Student: Which surface of the target does this binder cover?

Tutor: Mainly the exposed strands and an adjoining loop of the double-stranded RNA-binding domain of Streptococcus thermophilus ribonuclease 3, plus a nearby helix. Every structure and outcome here is a model's prediction, not an experimental finding.

Student: The target sequence is: DYKTALQERLQVNGKVDITYTVIDESGPAHAKEFTMQVAVDGKELSTGFGKSKKLAEQAAAKSALEQLGN

The starting antibody Fv is: VH: QVQLVESGGGVVQPGRSLRLSCAASGFTFSNYKMHWVRQAPGKGLEWVAVMNARGTYTDYVDSVKGRFTISRDNSKNTLYLQMNRLRAEDTAVYYCARGKYEYIEGSSGDEALSMDVWGQGTTVTVSS VL: DIQMTQSPSSLSASVGDRVTITCRASQGIGNKLGWYQQKPGKAPKRLIYAASNLASGVPSRFSGSGSGTEFTLTISSVQPEDFVTYYCLQTLGDRPTFGGGTKVEIK

Backbone model:
Amino acid sequence: DYKTALQERLQVNGKVDITYTVIDESGPAHAKEFTMQVAVDGKELSTGFGKSKKLAEQAAAKSALEQLGN
Amino acid sequence: QVQLVESGGGVVQPGRSLRLSCAASGFTFSNYKMHWVRQAPGKGLEWVAVMNARGTYTDYVDSVKGRFTISRDNSKNTLYLQMNRLRAEDTAVYYCARGKYEYIEGSSGDEALSMDVWGQGTTVTVSS
Amino acid sequence: DIQMTQSPSSLSASVGDRVTITCRASQGIGNKLGWYQQKPGKAPKRLIYAASNLASGVPSRFSGSGSGTEFTLTISSVQPEDFVTYYCLQTLGDRPTFGGGTKVEIK
């Protein structure tokens, strides 16, 4: 679970505020595409996209982990 | 600071083409849905086209379908509108606008699109 | 497409008056409506998003209300800089549409 992994990685040095927000959604209702942004303490880390908000959140978390290095 | 600057307008004869550009700065352009909106002299605002952040979805007002093409180059932070087979009724100021989803305070999972940042426009005049 | 009927097309008011502008959608749009102000020769400026939420930097004399098909922009006490044109915009789905506009003129 990339969201859980990102939380653990970011909270190594204390609590932080991690948020996921919709920044884009497009397409017909049965084929919507979502872009989600993940931010820590209000600062954007990364984005991800998917066919549901949940999938786009996982993609954003995965991208953020890749930027931070494992 | 967030900024959009349109260019490429001019005076052209009917049947000719123009390409408009919208240069974006001060924000992560590739994260935002973008729109073109036009306003004929003395008239109201008319939405023209949209492209999603990834560039995988577009839509157009019916009067321009098949003649206008919206595109973007995320590496150059630029939105485009290719306008072919121009007509007198296409005469307008053309604006680009950034689409932003806003959450409603006190409501989870509910968001609304708005056009929060606009350029100053570029003028297209189609006349003989 | 969703049609937005904005009324009135123009109105006259004096400084300090309460001004009300309405938009009606041809189908339900929930709260997916914004209000925009446009000064002559300038780009539109967002005033209200999601029917009733005041955009940052917009004076508190502006307010929005409504949901579904009927929406209202209210200016509680019109100021000299408010005698300009206003538009509603529905953003349900991928094909936004504007109302026809309301020009607020000084009496």

How do we refer to their residues?

Tutor: Numbering is sequential along each chain, not an antibody scheme. Binder residues carry HC or LC, for heavy or light chain, and unlabelled residues are the target's.

Student: In the first step, is HC A53H/Y101N/Y103R expected to keep, gain or lose binding?

Tutor: It is likely to lose a great deal, so the starting design stays. In CDR-H2, HC Ala53 rests on Asp24. In CDR-H3, HC Tyr101 and Tyr103 lie along the strand from Thr21 to Glu25, hydrogen-bonding to its backbone. The variant has no reliable pose, and no single substitution can be blamed.

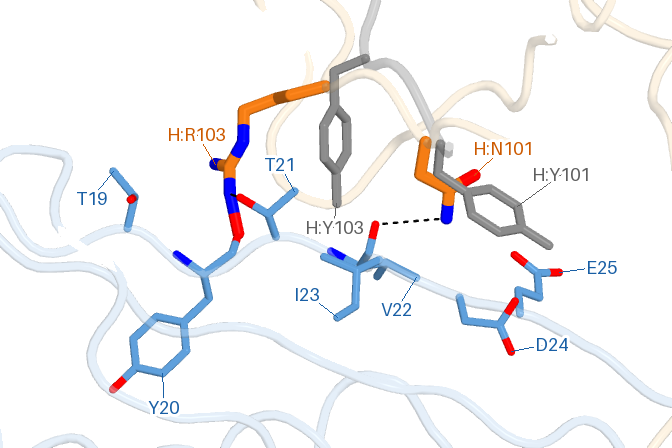
HC Y101N/Y103R beside target residues Thr19 to Glu25, with old side chains gray, new ones orange and the target blue. Each close-up shows one of several predicted models, with close polar atoms joined by dashes; the text follows the consensus of the predictions, so the two can differ.

Student: What would you anticipate from HC T56D/S108P?

Tutor: A predicted improvement, and both substitutions are carried forward. HC Thr56 gives up its hydrogen bond to Glu33, and the aspartate makes no lasting contact. HC position 108, in CDR-H3, has none before or after. Proline might stiffen that loop, but the contacts don't explain the gain.

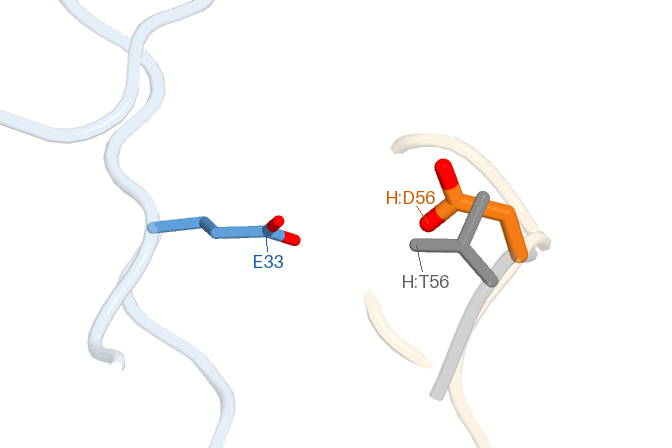
HC T56D near the target's Glu33.

Student: Is the binder predicted to bind better or worse after HC A53V?

Tutor: Far better, making this the best design so far. Valine keeps alanine's packing and backbone hydrogen bond with Asp24, and also reaches Ile23. As the only change, it earns the credit, probably because its extra methyl groups bury more nonpolar surface.

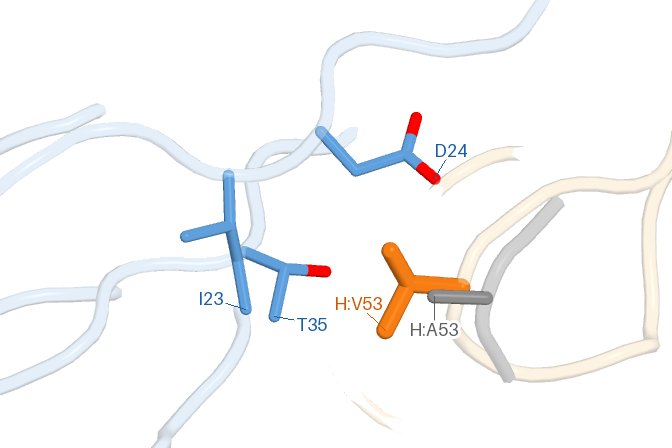
HC A53V with the target's Ile23, Asp24 and Thr35.

Student: Does HC N52L/Y57L retain, exceed or fall short of the predicted binding of the best design so far?

Tutor: It falls far short and is dropped. HC Leu52 sits more closely against Asp24 and Ser26 than the asparagine, which only grazes them here. But HC Tyr57 lies across Ser26 and Gly27, whereas its replacement merely brushes Ser26 and Glu33. Losing that flat ring may be costly, as may putting leucine among polar groups.

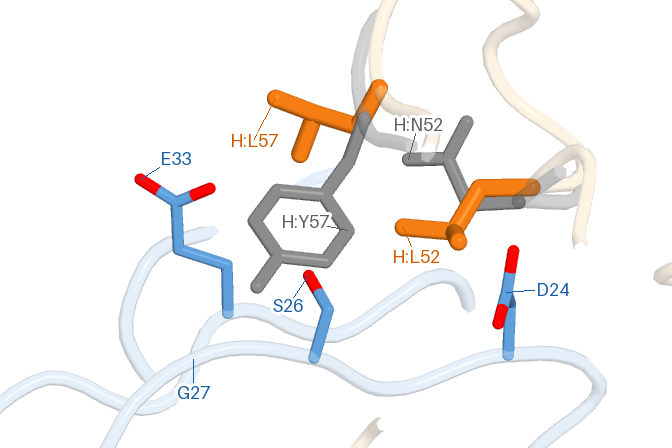
HC N52L/Y57L with the target's Asp24, Ser26, Gly27 and Glu33.

Student: Is HC N31K/K33Y/Y57G expected to keep, gain or lose binding?

Tutor: A heavy loss is likely, with no dependable pose, so we set it aside. In CDR-H1, HC Asn31 touches Ile23 and hydrogen-bonds to Glu44, while HC Lys33 forms a salt bridge with Asp24 and bonds to the Glu25 backbone. Tyrosine cannot supply that charge, and glycine removes the HC Tyr57 ring. Any of the three could matter.

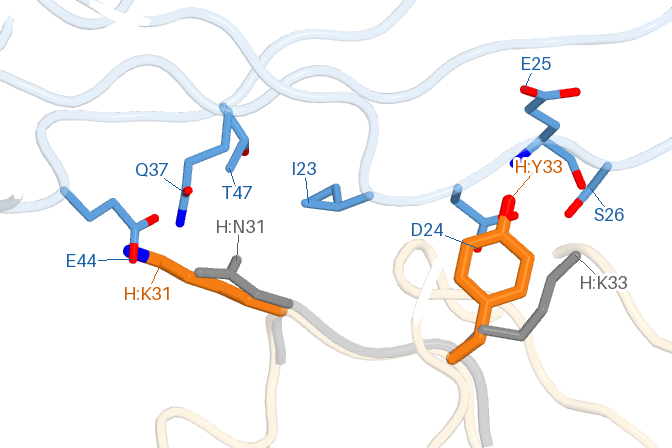
HC N31K/K33Y overlaid on the earlier pose, near the target's Ile23 to Ser26 and Glu44.

Student: What outcome do you anticipate for HC Y57F/Y101F with LC L92F?

Tutor: Essentially no predicted change, so none is adopted. Both HC phenylalanines preserve the tyrosines' packing, on Ser26 and Gly27 and along Val22 to Glu25 respectively. HC position 101 loses its hydrogen bond to the Glu25 backbone, HC Lys33 gains one to Ser26, and LC position 92 makes no steady contact either way. The rings seem to matter more than their hydroxyls.

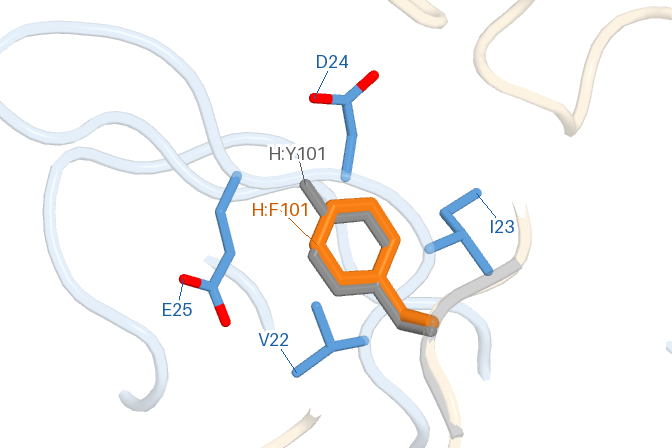
HC Y101F along the target's Val22 to Glu25.

Student: Would predicted binding be better or worse after LC T91V?

Tutor: Neither, it should be similar, and the threonine stays. Valine has nearly the same shape, and neither residue holds a contact with the target from this CDR-L3 position.

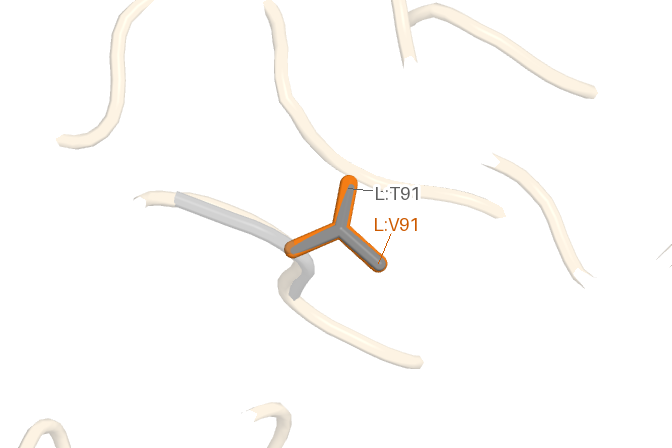
LC T91V, with no target residue close enough to draw.

Student: How does HC D56T/Y103E with LC P96L compare with the best design so far?

Tutor: It exceeds it in predicted binding, and all three are kept. HC Asp56 sits near Glu33 by now, acid beside acid. Restoring threonine replaces that repulsion with a hydrogen bond, and HC Arg54 gains packing and a salt bridge with Glu33. That is a plausible cause, though not an isolated one. HC Tyr103 has already lost its hold on the target, and neither HC Glu103 nor LC Leu96 makes a steady contact.

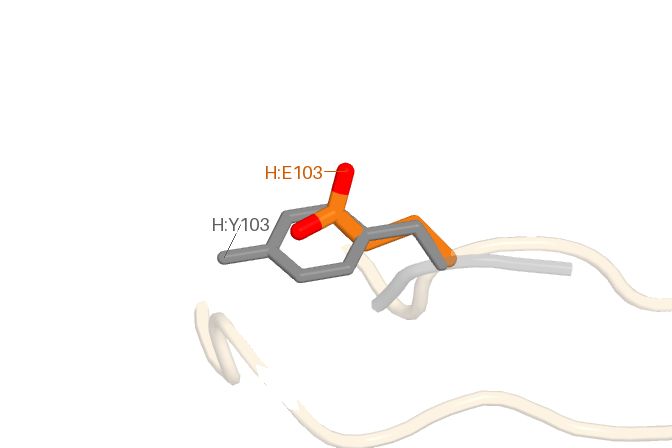
HC Y103E, with no target residue within drawing range.

Student: Is HC E111S with LC D94Y expected to keep, gain or lose binding?

Tutor: It is likely to lose binding, and we leave it. HC Glu111, in CDR-H3, touches Val22 and forms a salt bridge with Lys53 on the helix, despite lying near the acidic Glu25. Serine trades all this for a hydrogen bond to Glu25. LC Tyr94 rests on Ser26 and Gly27 but lacks the aspartate's bond to the Gly27 backbone. The lost polar pairings may outweigh the new contacts.

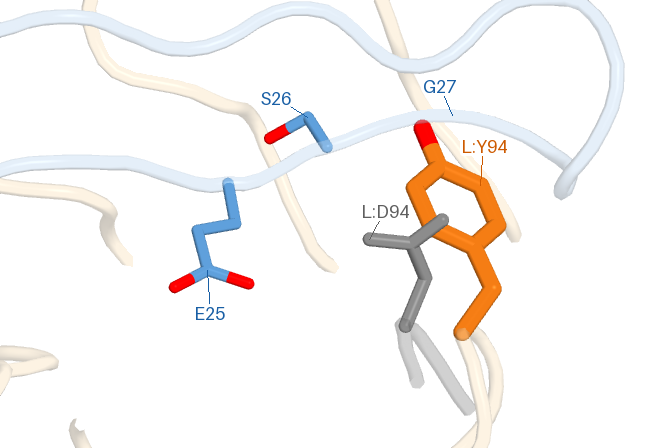
LC D94Y beside the target's Glu25, Ser26 and Gly27.

Student: What would you anticipate from HC E105P with LC G30S?

Tutor: About the same predicted binding, so neither is taken up. These CDR-H3 and CDR-L1 positions make no lasting contact before or after. HC Tyr57 picks up Pro28, with no evident benefit.

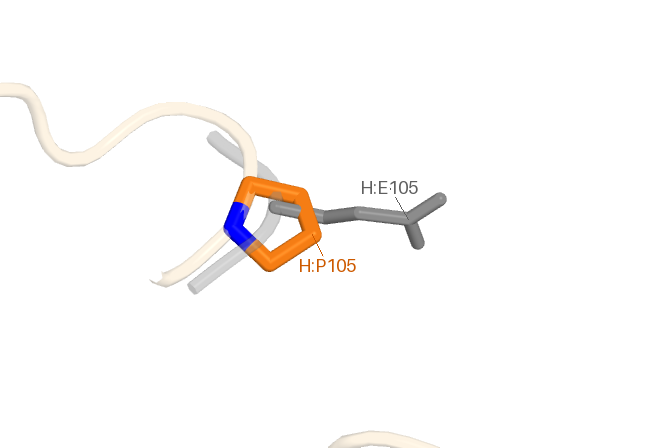
HC E105P, with no target residue near enough to show.

Student: Is binding predicted to be better or worse after HC N52T/Y101F/E111I?

Tutor: Much worse, so the best design so far stands. HC Asn52 now hydrogen-bonds to Ser26 and Glu33, while threonine only skims Asp24 and Ser26. HC Ile111 lies against Val22 and Glu25 but cannot pair with Lys53. HC Phe101 loses Val22 and the Glu25 backbone bond, and HC Arg54 stops packing against Glu33. Since HC Y101F is tolerated in an earlier combination, the other two are the likelier causes.

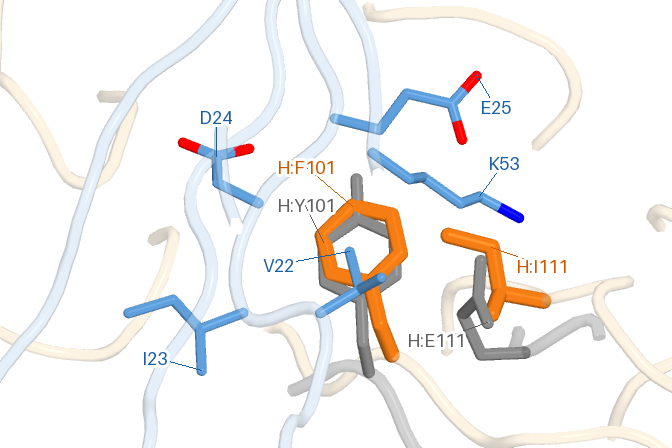
HC Y101F/E111I with the target's Val22 to Glu25 and Lys53.

Student: Does HC Y101R/E111D retain, exceed or fall short of the current predicted binding?

Tutor: It falls well short, has no trustworthy pose, and is discarded. Arginine might seem suited to Asp24 and Glu25, but it replaces a ring that also covers the nonpolar Val22 and Ile23. Aspartate keeps the charge of HC Glu111 but may be too short to reach Lys53.

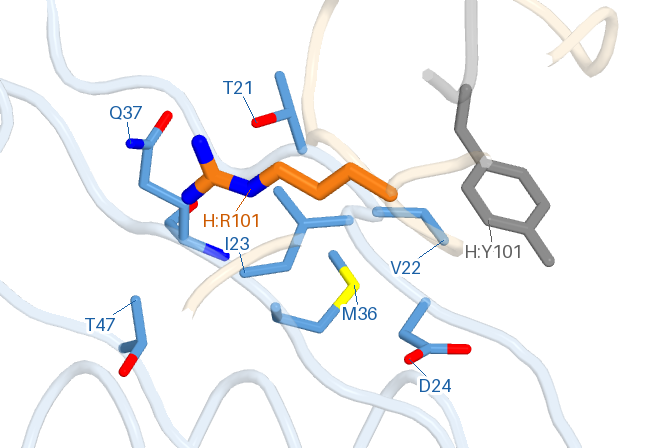
HC Y101R placed on the earlier pose, near the target's Thr21 to Asp24 and Gln37.

Student: Is HC R54W expected to keep, gain or lose binding?

Tutor: A loss is likely, so arginine stays. HC Arg54 rests on Phe49 and Glu33, forming a salt bridge with the latter. Tryptophan keeps Phe49 and adds packing and a hydrogen bond at Thr35, but abandons Glu33. HC Thr56 also loses Glu33, and HC Val53 shifts from Ile23 to Thr35. A larger ring apparently cannot repay the lost charge pair and disturbed neighbours.

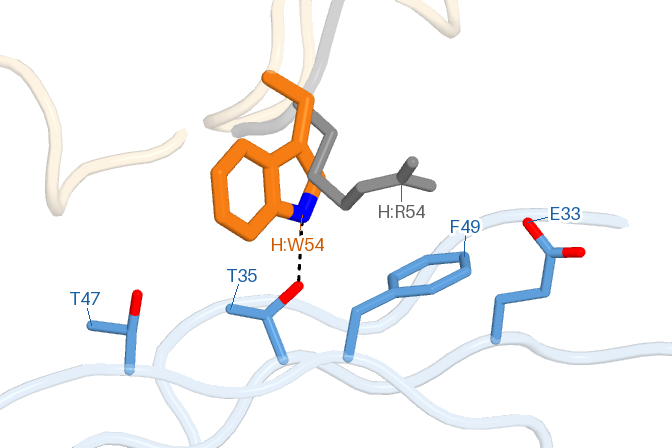
HC R54W among the target's Glu33, Thr35, Thr47 and Phe49.

Student: What do you anticipate for HC N52I/Y57S/Y101K?

Tutor: A steep predicted decline, and nothing is carried forward. No credible pose emerges. Isoleucine cannot make the side-chain hydrogen bonds of HC Asn52 to Ser26 and Glu33, while serine and lysine remove the rings covering Val22 to Gly27. Their separate costs are unknown.

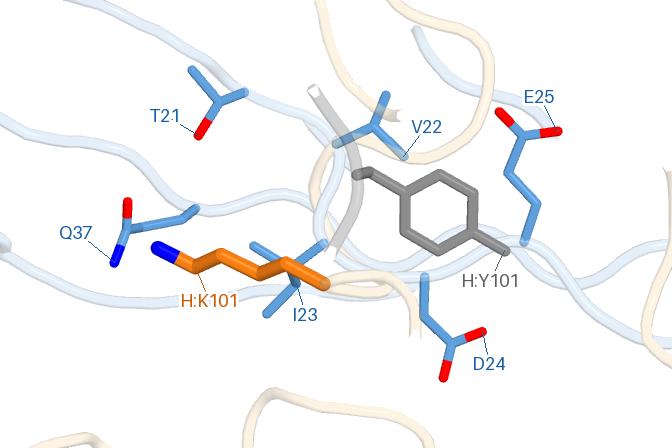
HC Y101K superimposed on the earlier pose, beside the target's Thr21 to Glu25 and Gln37.

Student: Would modelled binding be better or worse after HC T56N/Y101N?

Tutor: Far worse, and both are rejected. HC Asn56 still hydrogen-bonds to Glu33, so suspicion falls on HC Asn101. It bonds to the Val22 backbone and touches Ile23, but leaves Asp24 and Glu25 uncovered. A small amide seems a poor substitute for a broad ring.

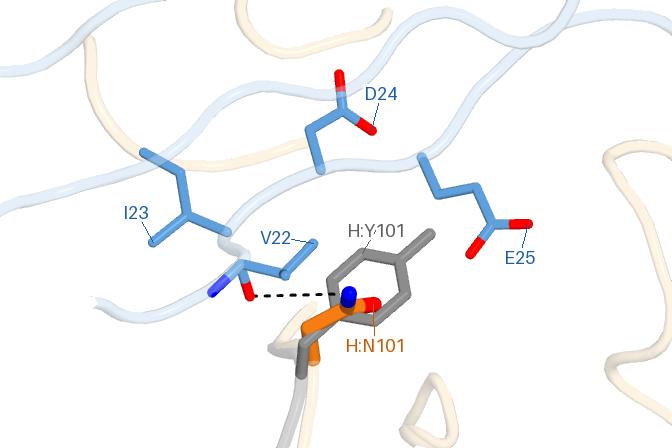
HC Y101N against the target's Val22 to Glu25.

Student: How does HC N31S/Y101D with LC D94T compare with the best design so far?

Tutor: Its predicted binding falls far short, with no reliable pose, so it is not kept. HC Asp101 would put a negative charge beside Asp24 and Glu25 in place of the ring. The other substitutions may also weaken the bonds from HC Asn31 to Glu44 and LC Asp94 to Gly27.

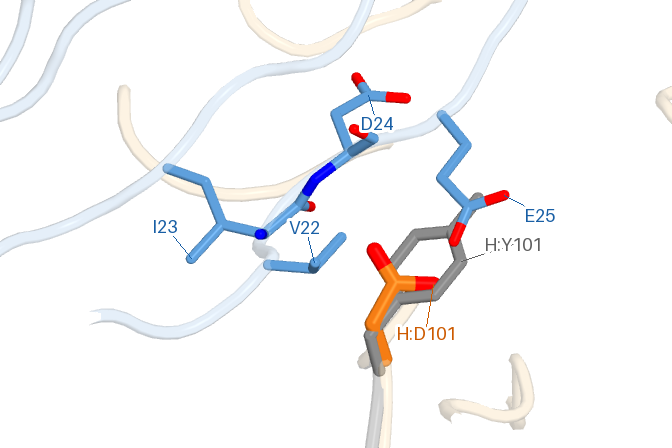
HC Y101D laid onto the earlier pose, along the target's Val22 to Glu25.

Student: Which design is best overall?

Tutor: The one from step eight, with HC A53V/Y103E/S108P and LC P96L, and HC Thr56 restored. It is predicted to bind far better than the start, with a confidently modelled interface.

Its sequence is: VH: QVQLVESGGGVVQPGRSLRLSCAASGFTFSNYKMHWVRQAPGKGLEWVAVMNVRGTYTDYVDSVKGRFTISRDNSKNTLYLQMNRLRAEDTAVYYCARGKYEEIEGSPGDEALSMDVWGQGTTVTVSS VL: DIQMTQSPSSLSASVGDRVTITCRASQGIGNKLGWYQQKPGKAPKRLIYAASNLASGVPSRFSGSGSGTEFTLTISSVQPEDFVTYYCLQTLGDRLTFGGGTKVEIK

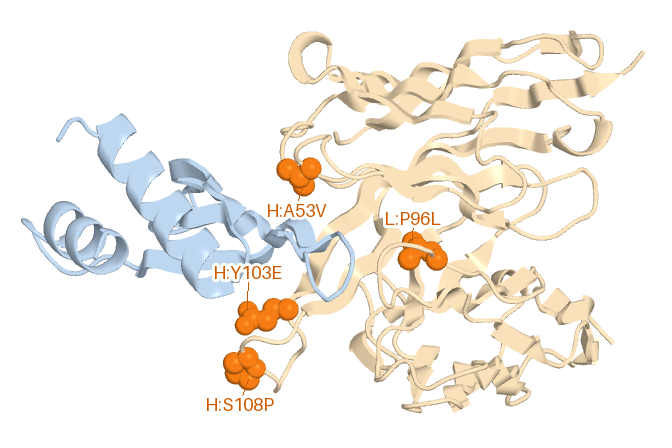
The whole final complex, target pale blue and binder pale orange, with side chains that differ from the start as orange spheres.

Student: What does this target want from a binder?

Tutor: The predictions favor close cover of Val22 to Gly27: valine at HC 53 against Ile23, the clearest single gain, and aromatic rings at HC 57 and 101. Around these, they favor matched charges, with HC Arg54 on Glu33, HC Lys33 on Asp24 and HC Glu111 on Lys53. HC Asn31, Asn52 and Thr56 and LC Asp94 supply hydrogen bonds. Apart from HC Val53 and Arg54, these preferences are inferred from contacts and combined substitutions.

They argue against nonaromatic residues at HC 57 or 101, replacing HC Asn52, and trading a salt bridge for bulk. An acid beside Glu33 also looks undesirable, although one improved design carries it.